# Reshaping a minibinder against a bacterial acyl-CoA dehydrogenase

The surface that this binder covers on its target, a bacterial acyl-CoA dehydrogenase, is made mostly of loops, with parts of helices and strands among them. It offers a mixture of hydrophobic side chains, charged groups and exposed backbone. The binder has 71 residues and meets this surface with two helices.

Target sequence: MAGVRKGEIYEGDPKEAVKNLVAALKKDGYDFTVGIDPYTPIADSQRIVVAGRGIGEKKNMKLIEDLAYQAGASISSSRPVAETLKYVDINRYVGMSGQTFKGNLYIGVGVSGAGQHLKGIKDASTIVAINNSKNAAIFNNCDYGIVGDAMVILPLLIKELDNGEAKKPAPPMKKIKRSKPRKMAPTNPIYVDLGSGYEYNPELGDPENGIEPGTPFDKLPDSWVSPVSGEAKDQFIKMDVPEDRK

Starting binder sequence: MERRRRREIRRLERELERLYQAFRRMIRLYDYYLEYYQGENDEELRERFDRNFRKKLRQIDEIERMIEELQ

This is the structural model for those sequences.
């Protein structure tokens, strides 16, 4: 689904570059009066702010958090930032091996534009890049860009997006701690293999390995292993399953 | 030889797809855990998730490297 990116790169005075960027985004129809929980799952996010290695020290993630709030975006990162630097949970990075972002607004800060990262964002409606290197590959793959130091650009951008009022919440999405019970279920809760995400469902069993449908987890032979990872039963965790997931 | 090499690449590509799918399931599971889990030992479970994510990424990297070397 390749398209031609606008490639409008602002250089020079940081305040002017930021004003130009925000004006362009507003002209494209982005509304910055509505906010979201910045830790909304990436798969449910229409906008993300992505921290790359160029953000530097962990303390600078505060700017990412503030920008995400002002932009109505959730927080994401490149793989090195999640995996190596551990600035965010590992499940929050985007790239070919991570989450794929298909929402409308991506804002990358200090992201170089590695091919595996770009494959995870190619379907974004708008790609914004902020990077101090004019030659960063991400500038060849963005709609708007600012060449500049993130520590200078981000405070200015946060201020430009601040409308002087608290952001209105997005339509409410209450955190559901438990779904309503359907009825008293048998004692066959779902058990999950953390090493692969495989869920043992007693209603389905594991027939290819001799486990008939209807077999509770605690009745599985001690020698049974996850058909996906080979992990033993003691590596599974028991989880209540919301009725609407079944 | 070329036929054998192509067969090995296809085998590795299937393994890689399996690993990508496993990683995505682990992500969805972790998102669910973060939203709904209220049991004891939360810190220990988070560390188990982290270790498993990292293990899976290393497996993915190894397969990707093997494919790259064969091409």

Structures and changes in binding alike come from computer prediction, not from laboratory measurement. Each design is made from the best one so far, called the working design, and compared with it. All changes are in the binder, and target residues are always identified as such.

## Where the two helices meet the target

Under Ala22Asn/Tyr36Ser/Leu45Gln, predicted binding to the target is worse. In the starting binder, Ala22 on helix 1 rests against target Ser196, while Tyr36 grazes target Arg178 and Leu45, on helix 2, grazes target Ile237. The variant cannot be placed reliably on the target, so there are no new contacts to compare. Trading nonpolar surface for polar groups may be costly, but no single change can be blamed. The starting binder remains the working design.

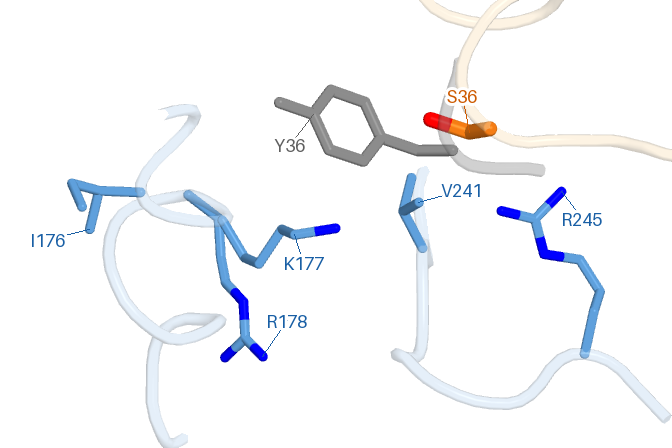
Tyr36Ser is shown near target Ile176, Arg178 and Arg245, with the old side chain in gray, the new one in orange and target residues in blue. These views use one predicted model apiece and draw its polar contacts as dashes; the text goes by what most predictions agree on, which may be fewer bonds.

Put simply, Glu35Arg/Leu45Ile/Asn52His is predicted to make this binder stick to the target more tightly. Glu35 on helix 1 has no lasting partner, whereas Arg35 brushes several target residues, including Pro41 and the acidic Asp44. Ile45 sits more firmly against target Ile237 than leucine does, and His52 on helix 2 keeps the contact with target Leu194. Elsewhere, Arg46 gains a salt bridge to target Asp89, while Ala22 and Met26 leave target Ser196. Closer packing and better charge pairing may both contribute, and all three changes are carried forward.

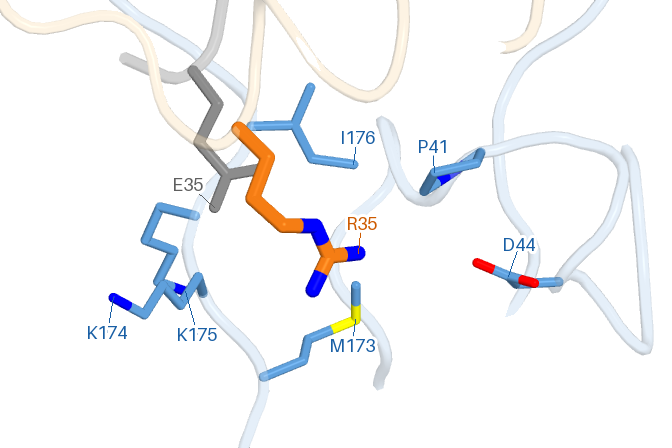
Glu35Arg is shown with target Pro41, Asp44, Lys174, Lys175 and Ile176.

Of the working design and its Asp31Ala variant, the better predicted binder is the working design, by a wide margin. Asp31 on helix 1 forms a hydrogen bond with target Asn91, which alanine's methyl group cannot do. The variant has no dependable bound position, suggesting that this polar contact helps to locate the helix. Asp31 stays.

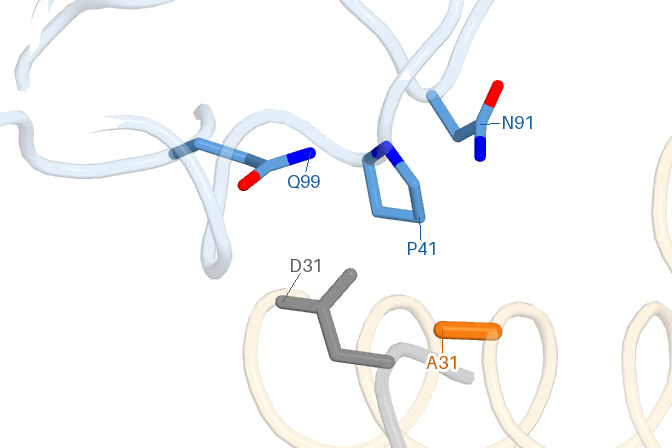
Asp31Ala is shown with target Pro41, Asn91 and Gln99.

For Arg48Ile, predicted affinity is essentially unaltered. Arg48 on helix 2 hydrogen-bonds to the backbone of target Asp234 and Gln235 and leans on target Ile237, whereas isoleucine only skims target Leu194. The binder shifts, Ile45 loses its packing, and Arg24 gains a hydrogen bond to the backbone of target Gly98. That gain may offset the losses. The change is not adopted.

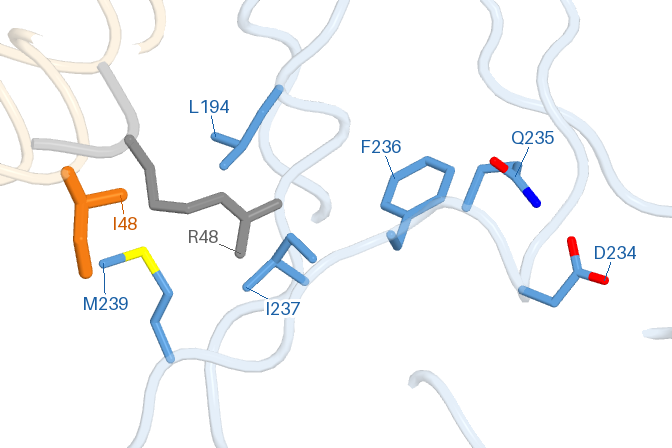
Arg48Ile is shown with target Leu194, Asp234, Gln235 and Ile237.

## The middle of helix 1

With Leu29Val, computed binding to the target is better. Leucine lies against target Val192, and the shorter, branched valine touches both that residue and target Met239. Met26 regains target Ser196, Tyr32 meets target Pro242, and Arg24 bonds to the backbone of target Gly98, although Arg48 leaves target Ile237. A smaller hydrophobic side chain seems to let the helix settle more snugly. Val29 joins the working design.

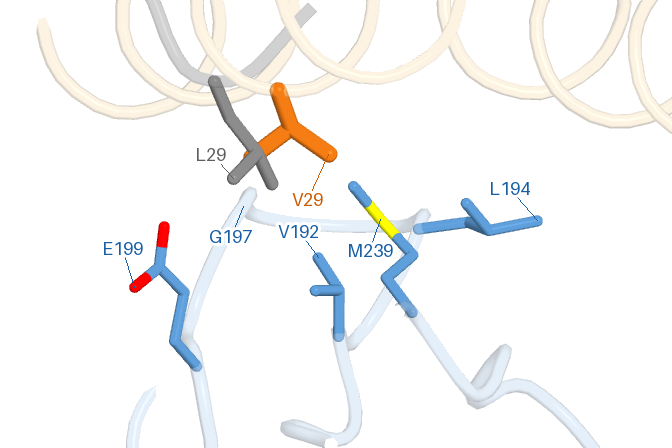
Leu29Val is shown with target Val192, Leu194 and Met239.

Arg24Lys is expected to make the binder hold the target less tightly. Both side chains are positively charged, and both donate hydrogen bonds to the backbone of target Met96 and Gly98, so the local contacts do not explain the result. The cost may lie farther along the helix, where Ile27 exchanges target Asn91 for target Gly98, Tyr30 loses a hydrogen bond to target Asp89, and Asp31 leaves target Pro41. The working design is unchanged.

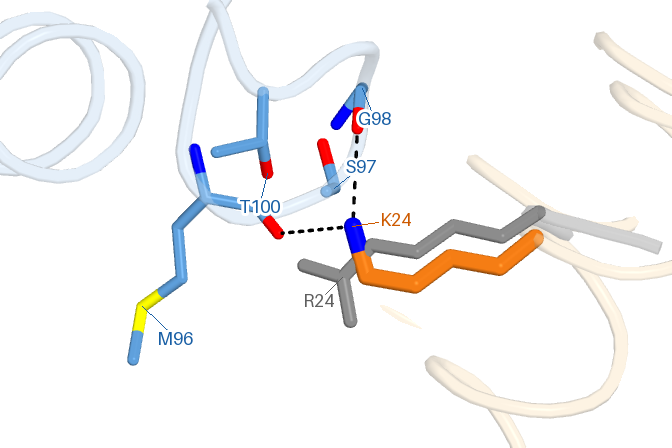
Arg24Lys is shown with target Met96, Ser97, Gly98 and Thr100.

## The end of helix 1 and the middle of helix 2

Between the working design and the Tyr33Ala/Gln38Val/Arg54Tyr variant, the prediction strongly favors the working design. Before the changes, Tyr33 lightly touches target Arg178, Ile237 and Met239, and Gln38 in the connecting loop rests on target Arg178 and Ser179. Arg54 lies against target Glu83 and bonds to its backbone, despite the like charge of target Lys86 nearby. No trustworthy complex emerges for the variant, so this design alone cannot show which loss matters. None of the changes is kept.

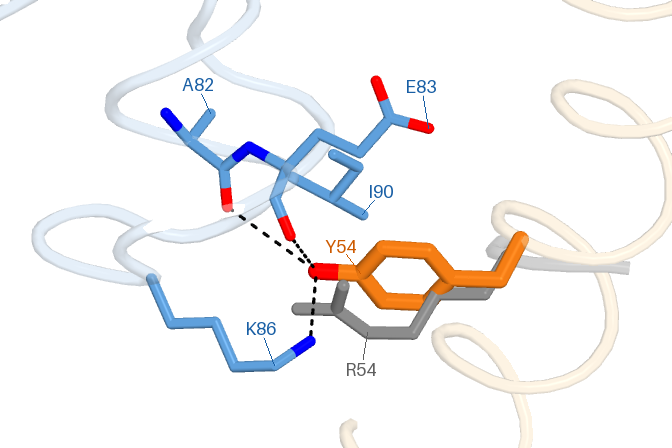
Arg54Tyr, one of three changes in this design, is shown with target Ala82, Glu83, Lys86 and Ile90.

For Arg54Tyr alone, predicted affinity is severely compromised. Tyrosine looks well accommodated: it touches target Glu83 and Ile90 and hydrogen-bonds to target Lys86 and the backbone of target Ala82. However, the bond to the backbone of target Glu83 disappears, along with a positive charge near that acidic residue. On helix 1, Arg24, Ile27 and Tyr30 also lose contacts, so the ring may fit locally at the expense of the wider interface. This change could by itself account for the preceding result, and Arg54 stays.

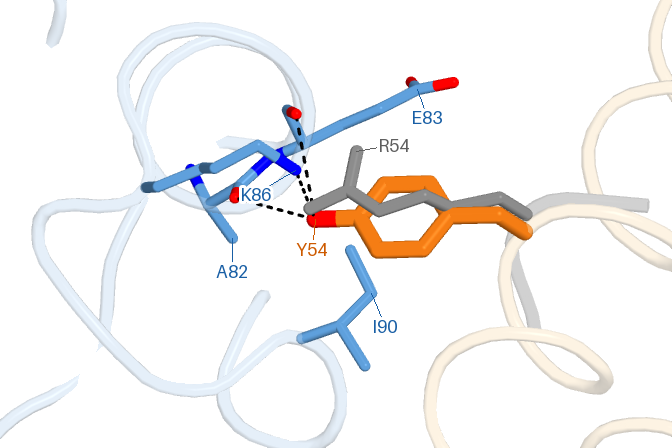
Arg54Tyr on its own is shown with target Ala82, Glu83, Lys86 and Ile90.

Under Tyr33Ala alone, modelled binding is worse. Alanine still grazes target Ile237 and Met239 but no longer reaches target Arg178. Meanwhile Phe23 leaves target Ser97, Asp31 loses its bond to target Asn91, and Arg35 leaves target Pro41. The aromatic ring may support the seating of the helix more than its light contacts suggest. Tyr33 is retained.

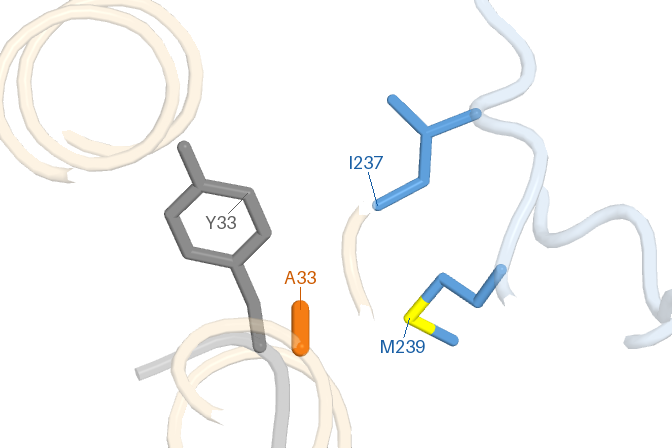
Tyr33Ala is shown with target Ile237 and Met239.

## Along the target loop from Asn91 to Thr100

Phe23Asn/Arg24Lys is predicted to make the binder grip the target more tightly. Phe23 lies across target Tyr93, Ser97 and Gly98, whereas Asn23 hydrogen-bonds to the backbone of target Ser97. Lys24 keeps arginine's backbone partners and adds bonds to target Thr100 and the backbone of target Gly95. On helix 2, Phe49 gains contact with target Ile90 and Asn91.

Arg24Lys alone is unfavorable in the same working design, so adding Asn23 reverses the outcome. A small amide in place of the ring may let lysine engage the loop more fully, though Asn23 is not tested with arginine beside it. Both changes are carried forward.

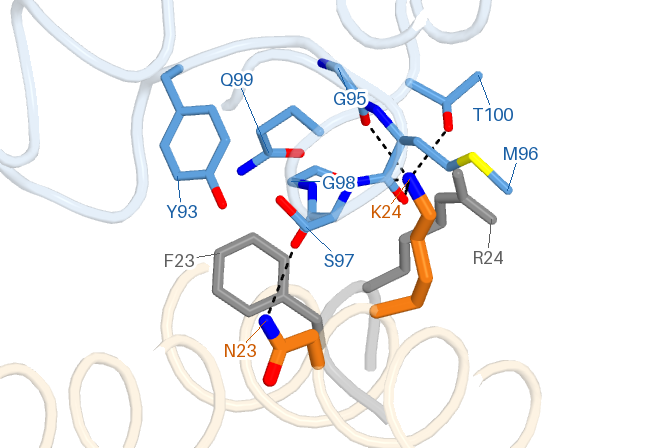
Phe23Asn/Arg24Lys is shown with target Tyr93, Gly95, Met96, Ser97, Gly98 and Thr100.

Of the working design and the Tyr30Asp/Leu57Met/Asp61Asn variant, the better computed binder is the working design. Asp30 replaces ring packing against target Asn91 with a hydrogen bond. On helix 2, Met57 keeps leucine's contacts with target Glu83 and Tyr93 but loses target Arg79. Asn61 removes a likely repulsion from target Glu83, yet gives up a salt bridge to target Arg79, hydrogen-bonding to both instead. The binder also moves. The new bonds may not repay the lost packing and charge pairing, but the three effects cannot be separated, and all three changes are dropped.

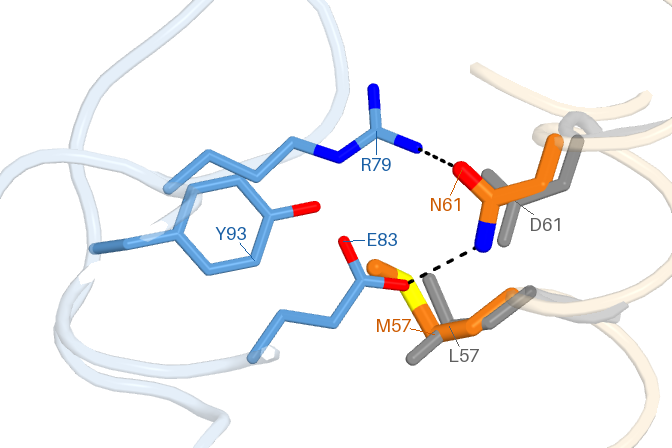
Leu57Met/Asp61Asn is shown with target Arg79, Glu83 and Tyr93, with the old binder superimposed on the new pose.

## Helix 1 and the connecting loop

For Arg25Lys/Met26Val/Tyr37Val, expected affinity is about the same. Arg25 only brushes target Val228, and neither Met26 nor the loop residue Tyr37 has a consistent partner in the working design. In the variant, Lys25 meets target Gly197, Val26 rests on target Leu194 and Ser196, and Val37 skims target Lys238. The added contacts bring no evident benefit, for reasons that are unclear, and the changes are set aside.

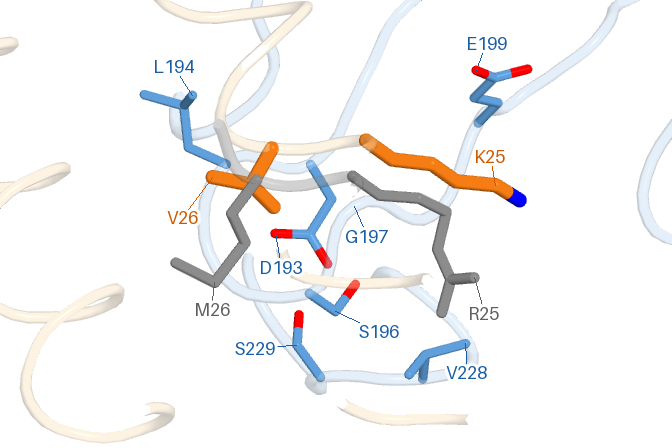
Arg25Lys/Met26Val is shown with target Leu194, Ser196, Gly197 and Val228.

Under Tyr20Leu/Tyr36Arg/Arg46Tyr, predicted binding is largely unaffected. Leu20 covers target Met96 and Ser97 as tyrosine does, while Arg36 loses the light contact that Tyr36 makes with target Ile176 and Arg178. Tyr46 gives up the salt bridge to target Asp89 and merely grazes that area. New contacts from Val29 to target Gly197, and from Tyr32 to target Pro41 and Asp44, may compensate. The working design stays as it is.

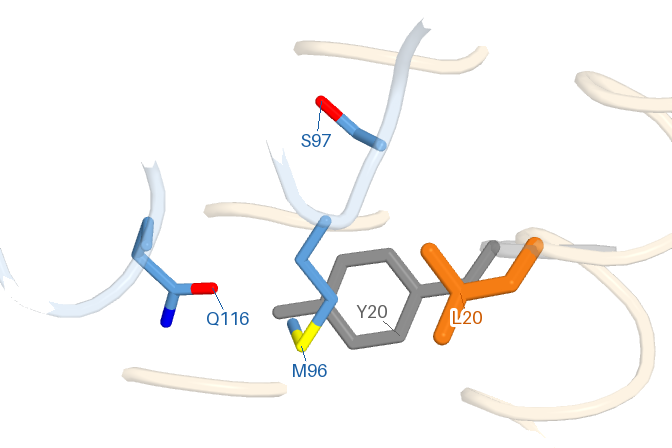
Tyr20Leu is shown with target Met96, Ser97 and Gln116.

Put simply, Tyr37Ile is expected to make the binder stick more tightly. Where tyrosine finds no regular partner, isoleucine settles against target Met239, a natural match between nonpolar side chains. The binder also repositions: Arg28 gains a salt bridge to target Glu199, Ile27 meets target Asn91, and Tyr30 meets target Ile90. In exchange, Asp31 loses its bond to target Asn91, and Phe49 leaves target Ile90 and Asn91. The benefit may come from this new seating as well as from the direct contact. Ile37 is kept.

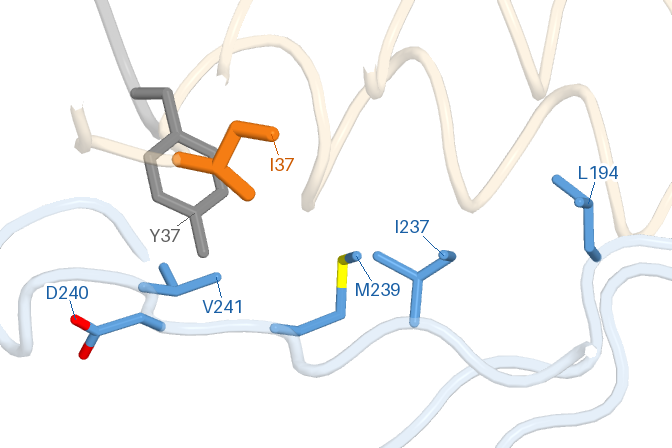
Tyr37Ile is shown with target Ile237, Met239 and Val241.

## Helix 2 beside target Ile90

Between the working design and the Asp50Ala variant, the stronger predicted binder is the working design. Although charged, Asp50 lies against target Ile90, which the shorter alanine scarcely reaches. Some contacts return, including the bond from Asp31 to target Asn91. However, Tyr30 leaves target Ile90, Arg46 loses a bond to target Asn91, and Phe49 leaves target Val192. Aspartate may help hold these neighbors in place, and it is retained.

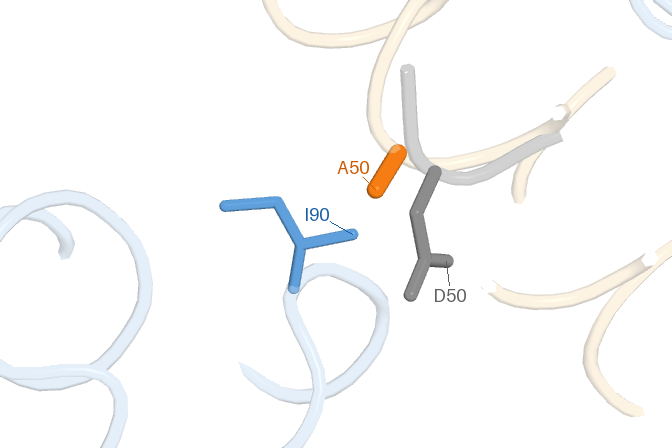
Asp50Ala is shown with target Ile90.

## The whole interface

The best design overall carries Phe23Asn/Arg24Lys/Leu29Val/Glu35Arg/Tyr37Ile/Leu45Ile/Asn52His. It is predicted to bind far better than the starting binder, and its interface is modelled with confidence.

Final binder sequence: MERRRRREIRRLERELERLYQANKRMIRVYDYYLRYIQGENDEEIRERFDRHFRKKLRQIDEIERMIEELQ

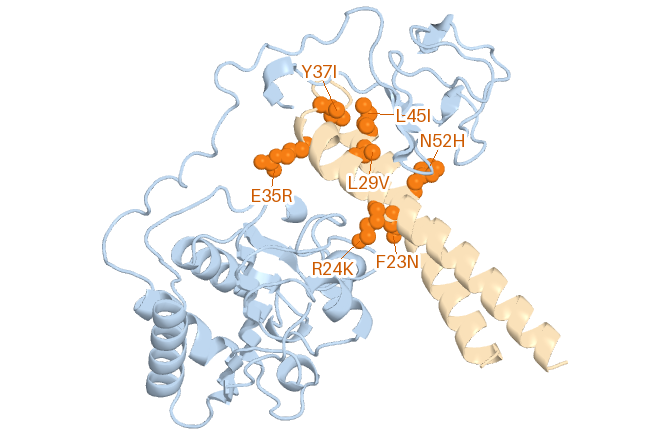
The final complex is shown with the target in pale blue, the binder in pale orange and the side chains that differ from the start as orange spheres.

Against the hydrophobic patch of target Val192, Leu194, Ile237 and Met239, the predictions favor compact, branched side chains at Val29 and Ile37, together with the ring of Tyr33. Ile45, Phe49 and His52 also cover this patch, although their individual contributions are untested. Against the exposed backbone of target Met96 to Gly98, they favor the hydrogen-bonding pair Asn23 and Lys24. They also favor keeping Asp31 near target Asn91 and Gln99, Asp50 beside target Ile90, and Arg54 at target Glu83. Binder positions 20, 25, 26 and 48 appear more tolerant.

The predictions argue most strongly against alanine at binder position 31 and tyrosine at 54. They also disfavor alanine at 33 or 50, and Lys24 while Phe23 remains. Overall, they favor small hydrophobic side chains that seat well and polar groups that reach the target's backbone, provided that a new local contact does not cost too much elsewhere.